The surface this antibody Fv covers on a Corallococcus carbonic anhydrase is built mostly from strands, with aromatic and aliphatic side chains bordered by loops that carry several glutamates.

Target: MGRLWDYSSTHSRLAIEWNVQGERPAYLVLLGCSDIRMPTVWVAESPCVRAEGEGFVFTDKDVQIVFMYEFQFREDYHR

Starting heavy chain (HC) and light chain (LC): VH: EVQLVQSGAEVKKPGDSLKISCKGSGYTFTKRWIGWVRQKPGKGLEWMGIISPVSSRTRYSPSSLGQVSISVDKSISTAYLQWSSLKASDTAMYYCARTQVELLGYRLSAYMDYWGQGTLVTVSS VL: QSVLTQPPSVSAAPGQKVTISCSGSNSNYEKRFFSWYQQLPETAPKLLIYENNKRPSGIPDRFSGSKSGTSATLGITGLQTGDEADYYCGTNNYRSPDIVFGTGTKVTVL

Here is the predicted structure of the unmutated complex.
Amino acid sequence: MGRLWDYSSTHSRLAIEWNVQGERPAYLVLLGCSDIRMPTVWVAESPCVRAEGEGFVFTDKDVQIVFMYEFQFREDYHR
Amino acid sequence: EVQLVQSGAEVKKPGDSLKISCKGSGYTFTKRWIGWVRQKPGKGLEWMGIISPVSSRTRYSPSSLGQVSISVDKSISTAYLQWSSLKASDTAMYYCARTQVELLGYRLSAYMDYWGQGTLVTVSS
Amino acid sequence: QSVLTQPPSVSAAPGQKVTISCSGSNSNYEKRFFSWYQQLPETAPKLLIYENNKRPSGIPDRFSGSKSGTSATLGITGLQTGDEADYYCGTNNYRSPDIVFGTGTKVTVL
């Protein structure tokens, strides 16, 4: 299950929470987001991040987020 | 072409400080992480740590934590490995390597796709 | 720290196939991606395989990678004298970019 966890327009920072049965929640933090196409909650299928062009793209089915700087995988995240 | 060019060999004494460098070119420096790898004489590869050039966020191996400092100057596309007080056991070849970090499914993949030529550090009394 | 164990050495005649195993002792390795590196004498390592079985551009298809459970395998077919080198597997915790290298395998061409 993927979920919008936090968004900071000031820093263009987006945090996504993954909740996988049998594992602790994890957080993907995307820095420098410029094109965000996502529901607030969705069934995670095949999330991935790849470098493309001048930045990066997160995809998961119809979810697509373009970001410029980096991503961070965290086991904890405080809003 | 992607290149990582490291600073030249060093001969030092125990207690000396040292900062070695790794300059990246042929790619957007801030879009890839830089890792450091140690190879002691006659031994295998040992991962020391990694830095994100865009955020300066670092991670260290347990053996390197508190023993070295990894830093970056992104304005000149250069990463650094630094000791405040060298020991004889720090004698080794030190490599920097560009590290690709990807998310595939729920899992991170990290691998070192381009390597510097190495910097030999010799620490002897 | 967990150890990725490789055989210390393997050897074969030119043209033959060798395989190099890379084994972790922890069930956590089942979820990890593996990479392989070639270190020719007196040179820096070079990436041969990433994400278990993918070859970067410029690596001939006689190098192959596979993974089964907690073990990864590098295969080299058509062995050549220029393949004499040390070979290392590498992996990261699936939740961090921290890399651990295997113990290394010397390949000798007879």
């Amino acid at each position: 299950m993927g979920r919008l966890w936090d968004y900071s327009s000031t820093h263009s920072r987006l945090a996504i929470e993954w909740n996988v049965q049998g594992e602790r929640p994890a957080y993907l933090v995307l820095l420098g987001c410029s094109d965000i196409r996502m529901p607030t909650v969705w069934v995670a299928e095949s999330p991935c991040v790849r470098a493309e062009g001048e930045g990066f793209v997160f995809t998961d089915k119809d979810v697509q987020i373009v970001f410029m700087y980096e991503f961070q995988f965290r086991e904890d995240y405080h809003r | 072409e992607v290149q990582l060019v490291q600073s030249g060999a060093e001969v030092k004494k125990p207690g000396d400080s040292l900062k070695i460098s790794c300059k990246g070119s042929g790619y957007t420096f801030t879009k890839r992480w830089i890792g450091w790898v140690r190879q002691k004489p006659g031994k295998g590869l040992e991962w020391m740590g990694i830095i994100s050039p865009v955020s300066s966020r670092t991670r260290y191996s347990p053996s390197s934590l508190g023993q070295v400092s990894i830093s970056v100057d992104k304005s000149i596309s250069t990463a650094y490995l630094q000791w405040s007080s060298l020991k004889a056991s720090d004698t080794a070849m030190y490599y920097c390597a560009r590290t690709q970090v990807e998310l595939l499914g729920y899992r991170l993949s990290a691998y070192m796709d381009y390597w510097g030529q190495g910097t030999l550090v010799t620490v002897s009394s | 720290q967990s150890v990725l164990t490789q055989p210390p050495s393997v050897s074969a005649a030119p043209g033959q196939k060798v395989t190099i195993s890379c084994s972790g002792s922890n069930s956590n390795y089942e979820k990890r991606f593996f990479s392989w590196y070639q270190q020719l004498p007196e040179t820096a390592p070079k990436l041969l395989i990433y994400e278990n079985n993918k070859r970067p551009s410029g690596i001939p298809d006689r190098f192959s990678g596979s993974k089964s459970g907690t073990s990864a395998t590098l295969g080299i077919t058509g062995l050549q004298t220029g393949d004499e080198a040390d070979y290392y597997c590498g992996t990261n915790n699936y939740r961090s970019p921290d890399i651990v290298f295997g113990t290394g395998t010397k390949v000798t061409v007879l």

Numbering is sequential along each chain, and residues without an HC or LC label belong to the target. All structures, and all verdicts on whether a mutation helps binding, come from computation rather than measurement.

The starting design is the current lead as trial 1 tests HC G105->N, at a CDR-H3 glycine whose backbone hydrogen-bonds to that of P47. Predicted binding is essentially unchanged. The asparagine keeps that bond and rests against S46, suggesting that there is room for a side chain here. The mutation is not retained.

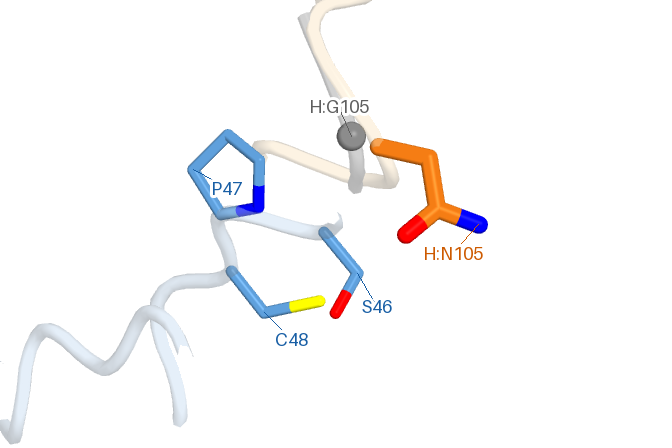
HC G105->N beside S46, P47 and C48, with the old side chain gray, the new one orange and target residues blue. Only one of the repeated predictions is pictured each time, with dashes for its possible hydrogen bonds; the text follows the consensus of the predictions, so the two can differ.

Trial 2 combines HC R57->K/HC L108->F/LC Y94->Q. The arginine lies against Q72, the leucine against F71 and F73, and the tyrosine grazes E23. Predicted binding is reduced, and no reliable pose emerges. A rigid phenyl ring may fit poorly against the two phenylalanines, but the three effects cannot be separated.

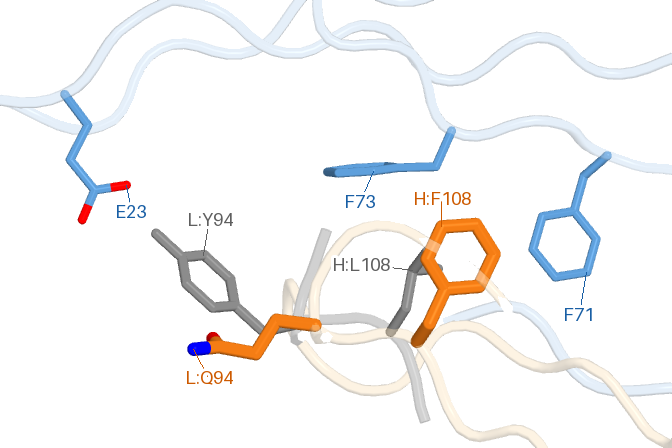
HC L108->F and LC Y94->Q with E23, F71 and F73.

In trial 3, HC Y106->D replaces a ring that packs against W18 and V20. The modelled interface deteriorates, leaving the antibody's placement uncertain. A carboxylate is costly to strip of water and probably suits these nonpolar neighbours badly.

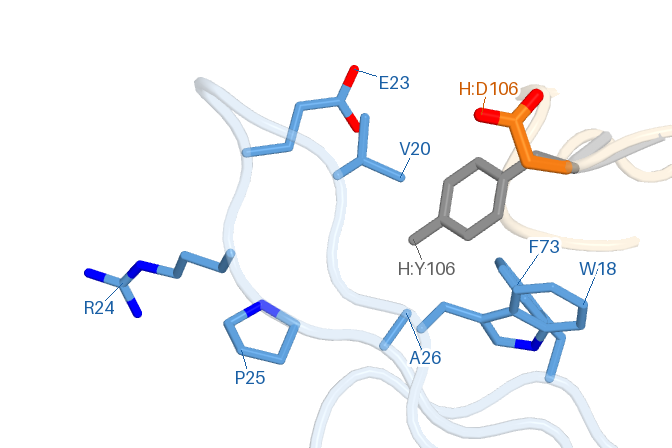
HC Y106->D near W18, V20 and E23.

Trial 4 makes HC V54->L/HC L104->Y/HC Y106->D. The valine touches Y69 and E70, the leucine brushes P47 and C48, and the tyrosine covers W18 and V20. Predicted binding is again reduced, without a dependable pose. The aspartate is unfavorable alone, so little can be learned about its companions.

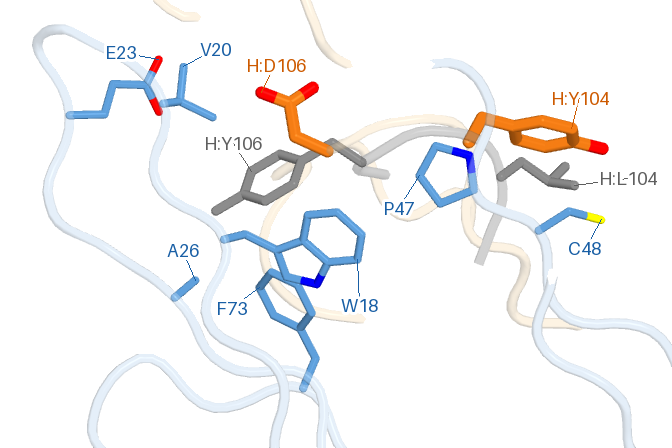
HC Y106->D and HC L104->Y with W18, V20, P47 and C48.

Trial 5 brings together HC K31->H/HC E102->L/HC G105->N. The lysine hydrogen-bonds to the E54 backbone and packs against E54 and F56, the glutamate just reaches F71, and the glycine pairs with the P47 backbone. The modelled interface improves, and this design becomes the current lead.

HC H31 keeps the backbone bond and trades F56 for M68 and Y69, while HC L102 settles against R50 and F56, and HC N105 against S46. HC R32 also reaches F56, and HC T28 bonds to E54. Exchanging a charge for a nonpolar group beside F56 plausibly helps. Since the asparagine is neutral alone, the gain likely involves one or both of the other mutations.

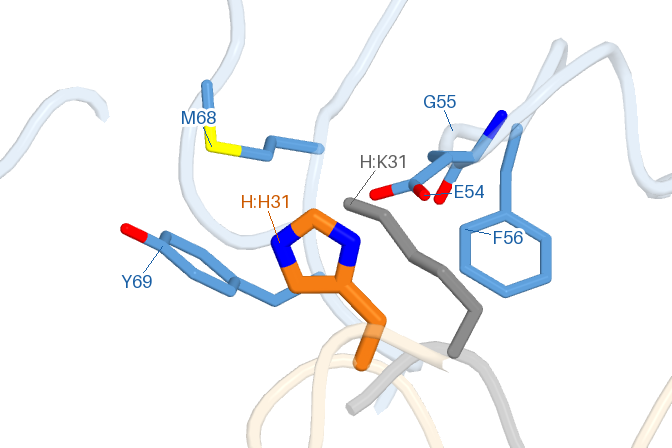
HC K31->H among E54, F56, M68 and Y69.

Trial 6 is HC R57->L/HC L102->D/LC R95->D. HC R57 lies against Q72 and the like-charged R74, and HC L102 against R50 and F56. LC R95 forms a salt bridge with E23, bonds to the R24 backbone and touches F73. Predicted binding is sharply reduced, with no trustworthy pose. Reversing a charge near E23 and E75 could cause repulsion, and an aspartate would be a poor partner for F56, though neither mutation is tested alone.

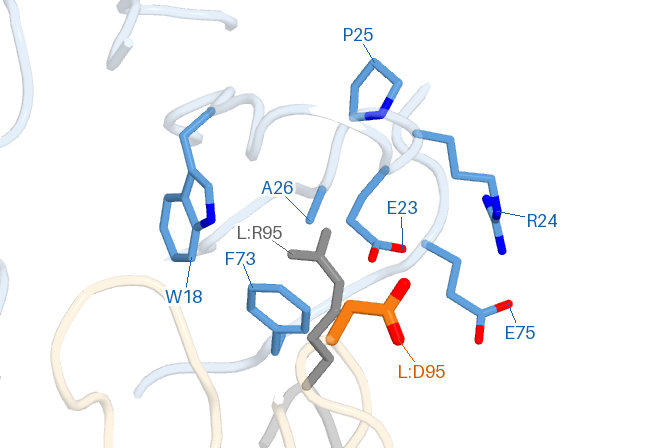
LC R95->D with E23, R24, F73 and E75.

In trial 7, the mutations are HC H31->N/HC L103->I/HC Y106->F. The histidine contacts E54, M68 and Y69. The leucine packs against W18 and P47 through V49, pairing backbones with V49. The tyrosine touches W18, V20, A44 and P47 and bonds to the backbones of the latter two. The modelled interface deteriorates greatly, and the pose is unresolved. These similar-looking replacements alter shape and remove a hydroxyl, but this trial cannot show which matters.

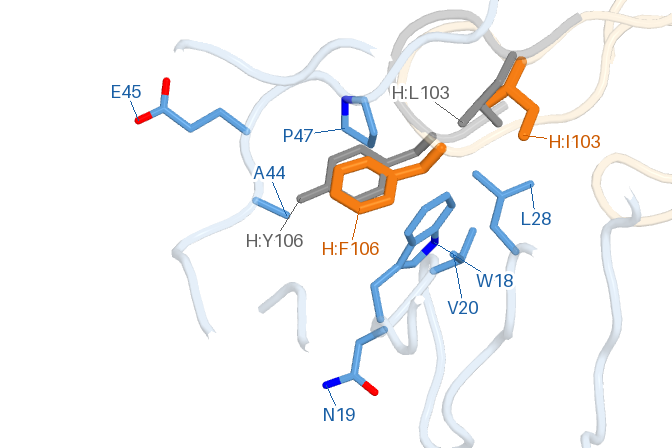
HC L103->I and HC Y106->F with W18, V20, L28, A44 and P47.

Trial 8 tests HC R57->S/HC V101->K/HC L104->E, whose original residues touch Q72 and R74, F71, and the fringe of P47 and C48, respectively. Predicted binding holds about level, so the current lead stays. The lysine packs against F71 and bonds to its backbone, while the serine and glutamate make only glancing contact. The new charges are probably tolerated because they remain partly exposed to water.

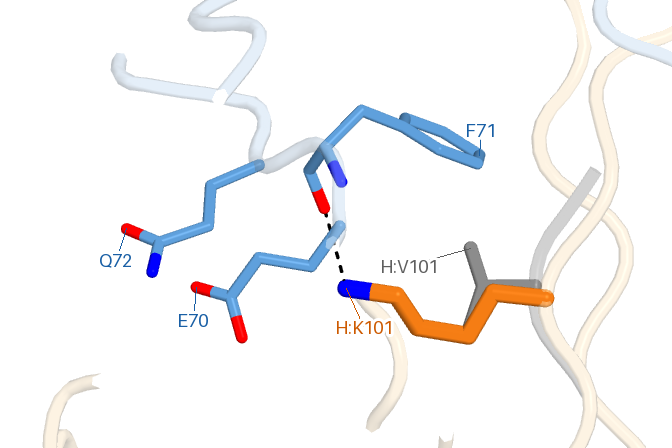
HC V101->K alongside E70, F71 and Q72.

Trial 9 joins HC V101->I/HC L103->I/LC E51->K. The valine touches F71, the leucine sits against W18 and P47 through V49, and the glutamate has no lasting target contact. Predicted binding is greatly reduced, and no pose is convincing. Suspicion falls on HC L103->I, which is shared with trial 7.

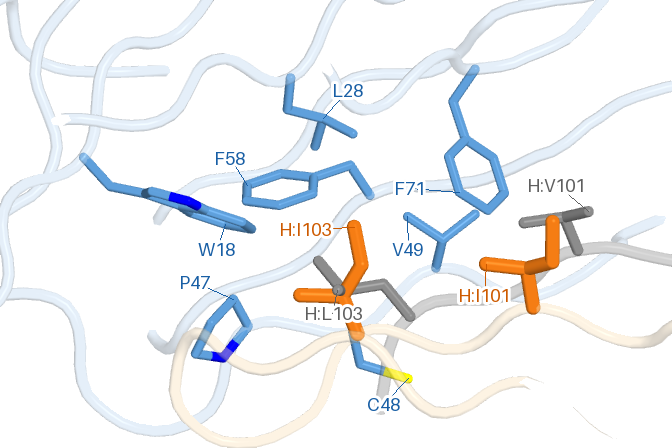
HC L103->I and HC V101->I with W18, L28, V49 and F71.

Trial 10 isolates HC R57->S, shortening the arginine that lies against Q72 and R74. Predicted binding is about the same, and the mutation is set aside. The serine only skims Q72. Lost packing may be offset by relief from the neighbouring positive charge.

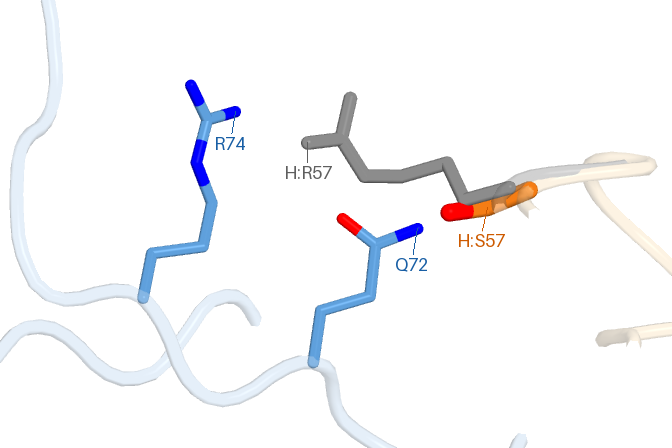
HC R57->S opposite Q72 and R74.

In trial 11, HC Y106->G removes the ring contacting W18, V20, A44 and P47, along with the bond to the A44 backbone. Predicted binding is improved, making this the current lead. The glycine preserves the backbone bond to P47, and HC L103 now reaches L28 and F73. Less bulk and more flexibility may let the loop seat better. The aspartate's effect in trial 3 therefore probably reflects what it introduces more than the missing ring.

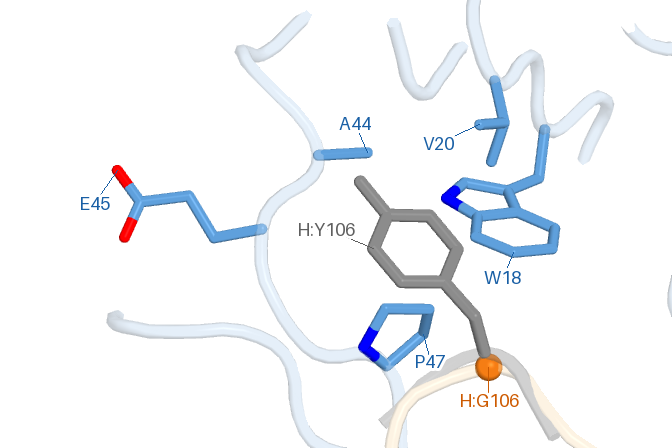
HC Y106->G with W18, V20, A44 and P47.

Trial 12 applies HC T30->E/HC V54->Y/HC S109->N. The threonine and valine both touch Y69, while the serine makes no steady contact. The modelled interface improves substantially, and all three mutations pass into the current lead.

HC Y54 packs against L31 and Y69 and hydrogen-bonds to H11. HC E30 only grazes Y69, and HC N109 still has no steady partner. Nearby, HC R32 gains bonds to the G53 and E54 backbones, and HC S55 bonds to E70 through its own backbone. The tyrosine, a long nonpolar ring with a polar tip, is the likeliest contributor, although no variant isolates it.

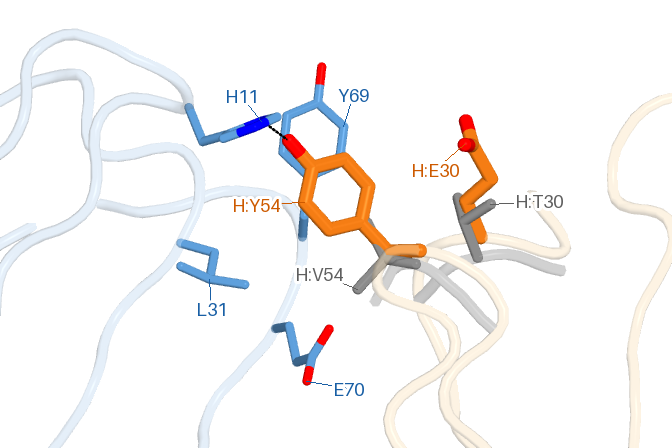
HC V54->Y and HC T30->E with H11, L31, Y69 and E70.

Trial 13 consists of HC R32->D/HC S52->D/HC L103->Q. The arginine holds the G53 and E54 backbones and touches F56, the serine bonds to E70, and the leucine nestles among L28, P47 through V49, F71 and F73. Predicted binding is severely reduced, with no credible pose. Each mutation is a plausible cause, since the aspartates would face glutamates and the glutamine would bring a polar amide into a hydrophobic patch.

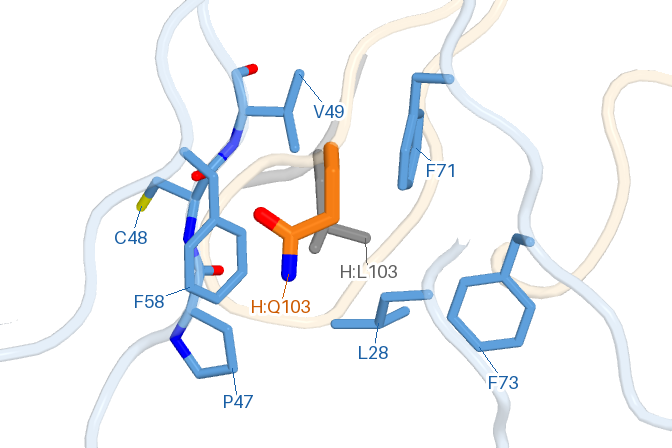
HC L103->Q, laid onto the earlier design's pose, among L28, V49, F71 and F73.

In trial 14, HC Y27->W enlarges a CDR-H1 residue that scarcely meets E54. The modelled interface deteriorates markedly. The tryptophan's contact is just as slight, so local contacts do not explain the result. Elsewhere, HC Y54 loses its bond to H11, and the HC W33 packing and HC S55 backbone bond with E70 disappear. The larger ring may disturb the arrangement of the loops.

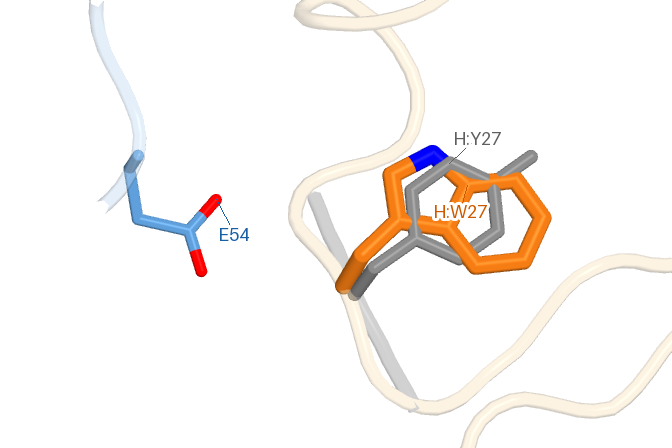
HC Y27->W next to E54.

Trial 15 tests HC L103->I alone, at the leucine surrounded by L28, P47 through V49, F71 and F73. Predicted binding is strongly reduced. The isoleucine keeps the V49 backbone bond but no longer packs against P47 or F73, and the same H11 and E70 contacts are lost as in trial 14. Branching closer to the backbone probably spoils the fit, which could also account for trials 7 and 9.

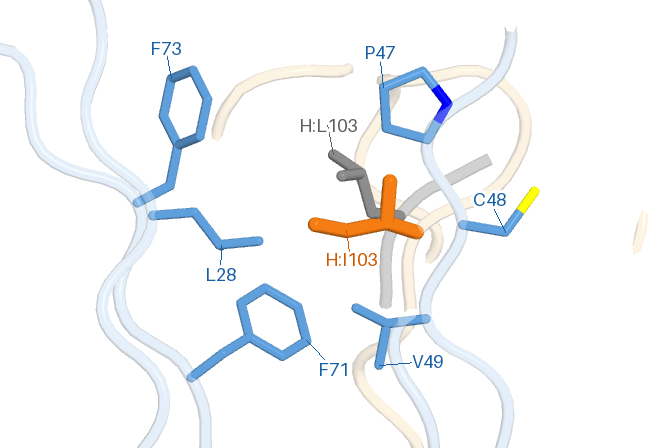
HC L103->I with L28, P47, V49, F71 and F73.

Trial 16 introduces HC R57->P at the arginine facing Q72 and R74. Predicted binding is reduced. The proline has no stable target contact, and the bonds from HC Y54 to H11 and HC S55 to E70 are lost. Because serine is tolerated here in an earlier lead, proline's backbone constraint on CDR-H2 is a likelier cause than the missing arginine.

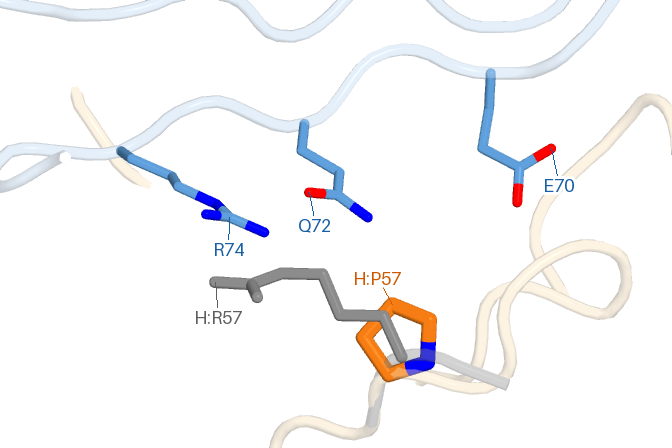
HC R57->P with E70, Q72 and R74.

The best design overall comes from trial 12, with a confidently modelled interface and predicted binding much improved over the start. It carries HC T30->E/K31->H/V54->Y/E102->L/G105->N/Y106->G/S109->N.

Final sequences: VH: EVQLVQSGAEVKKPGDSLKISCKGSGYTFEHRWIGWVRQKPGKGLEWMGIISPYSSRTRYSPSSLGQVSISVDKSISTAYLQWSSLKASDTAMYYCARTQVLLLNGRLNAYMDYWGQGTLVTVSS VL: QSVLTQPPSVSAAPGQKVTISCSGSNSNYEKRFFSWYQQLPETAPKLLIYENNKRPSGIPDRFSGSKSGTSATLGITGLQTGDEADYYCGTNNYRSPDIVFGTGTKVTVL

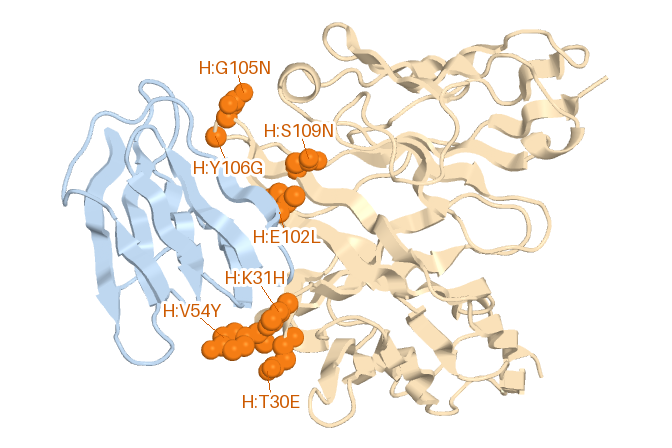
The final complex, with the target pale blue, the binder pale orange and side chains that differ from the start as orange spheres.

Against this target, the predictions favor leucine at HC 103, fitted to the patch around L28, V49, F71 and F73, with glycine at HC 106 and CDR-H3 backbone bonds to P47 and V49. The best model also has leucines at HC 102 and HC 108, histidine at HC 31, and a tyrosine at HC 54 reaching Y69, L31 and H11, though their individual contributions are unresolved. Its polar rim pairs serines at HC 52 and HC 55 with E70, arginine at HC 32 with the G53 and E54 backbones, and LC K31 and LC R95 with E23 and E75.

The predictions disfavor isoleucine at HC 103, aspartate at HC 106, tryptophan at HC 27 and proline at HC 57. On evidence from combined mutations only, they also argue against acidic residues facing the target's glutamates.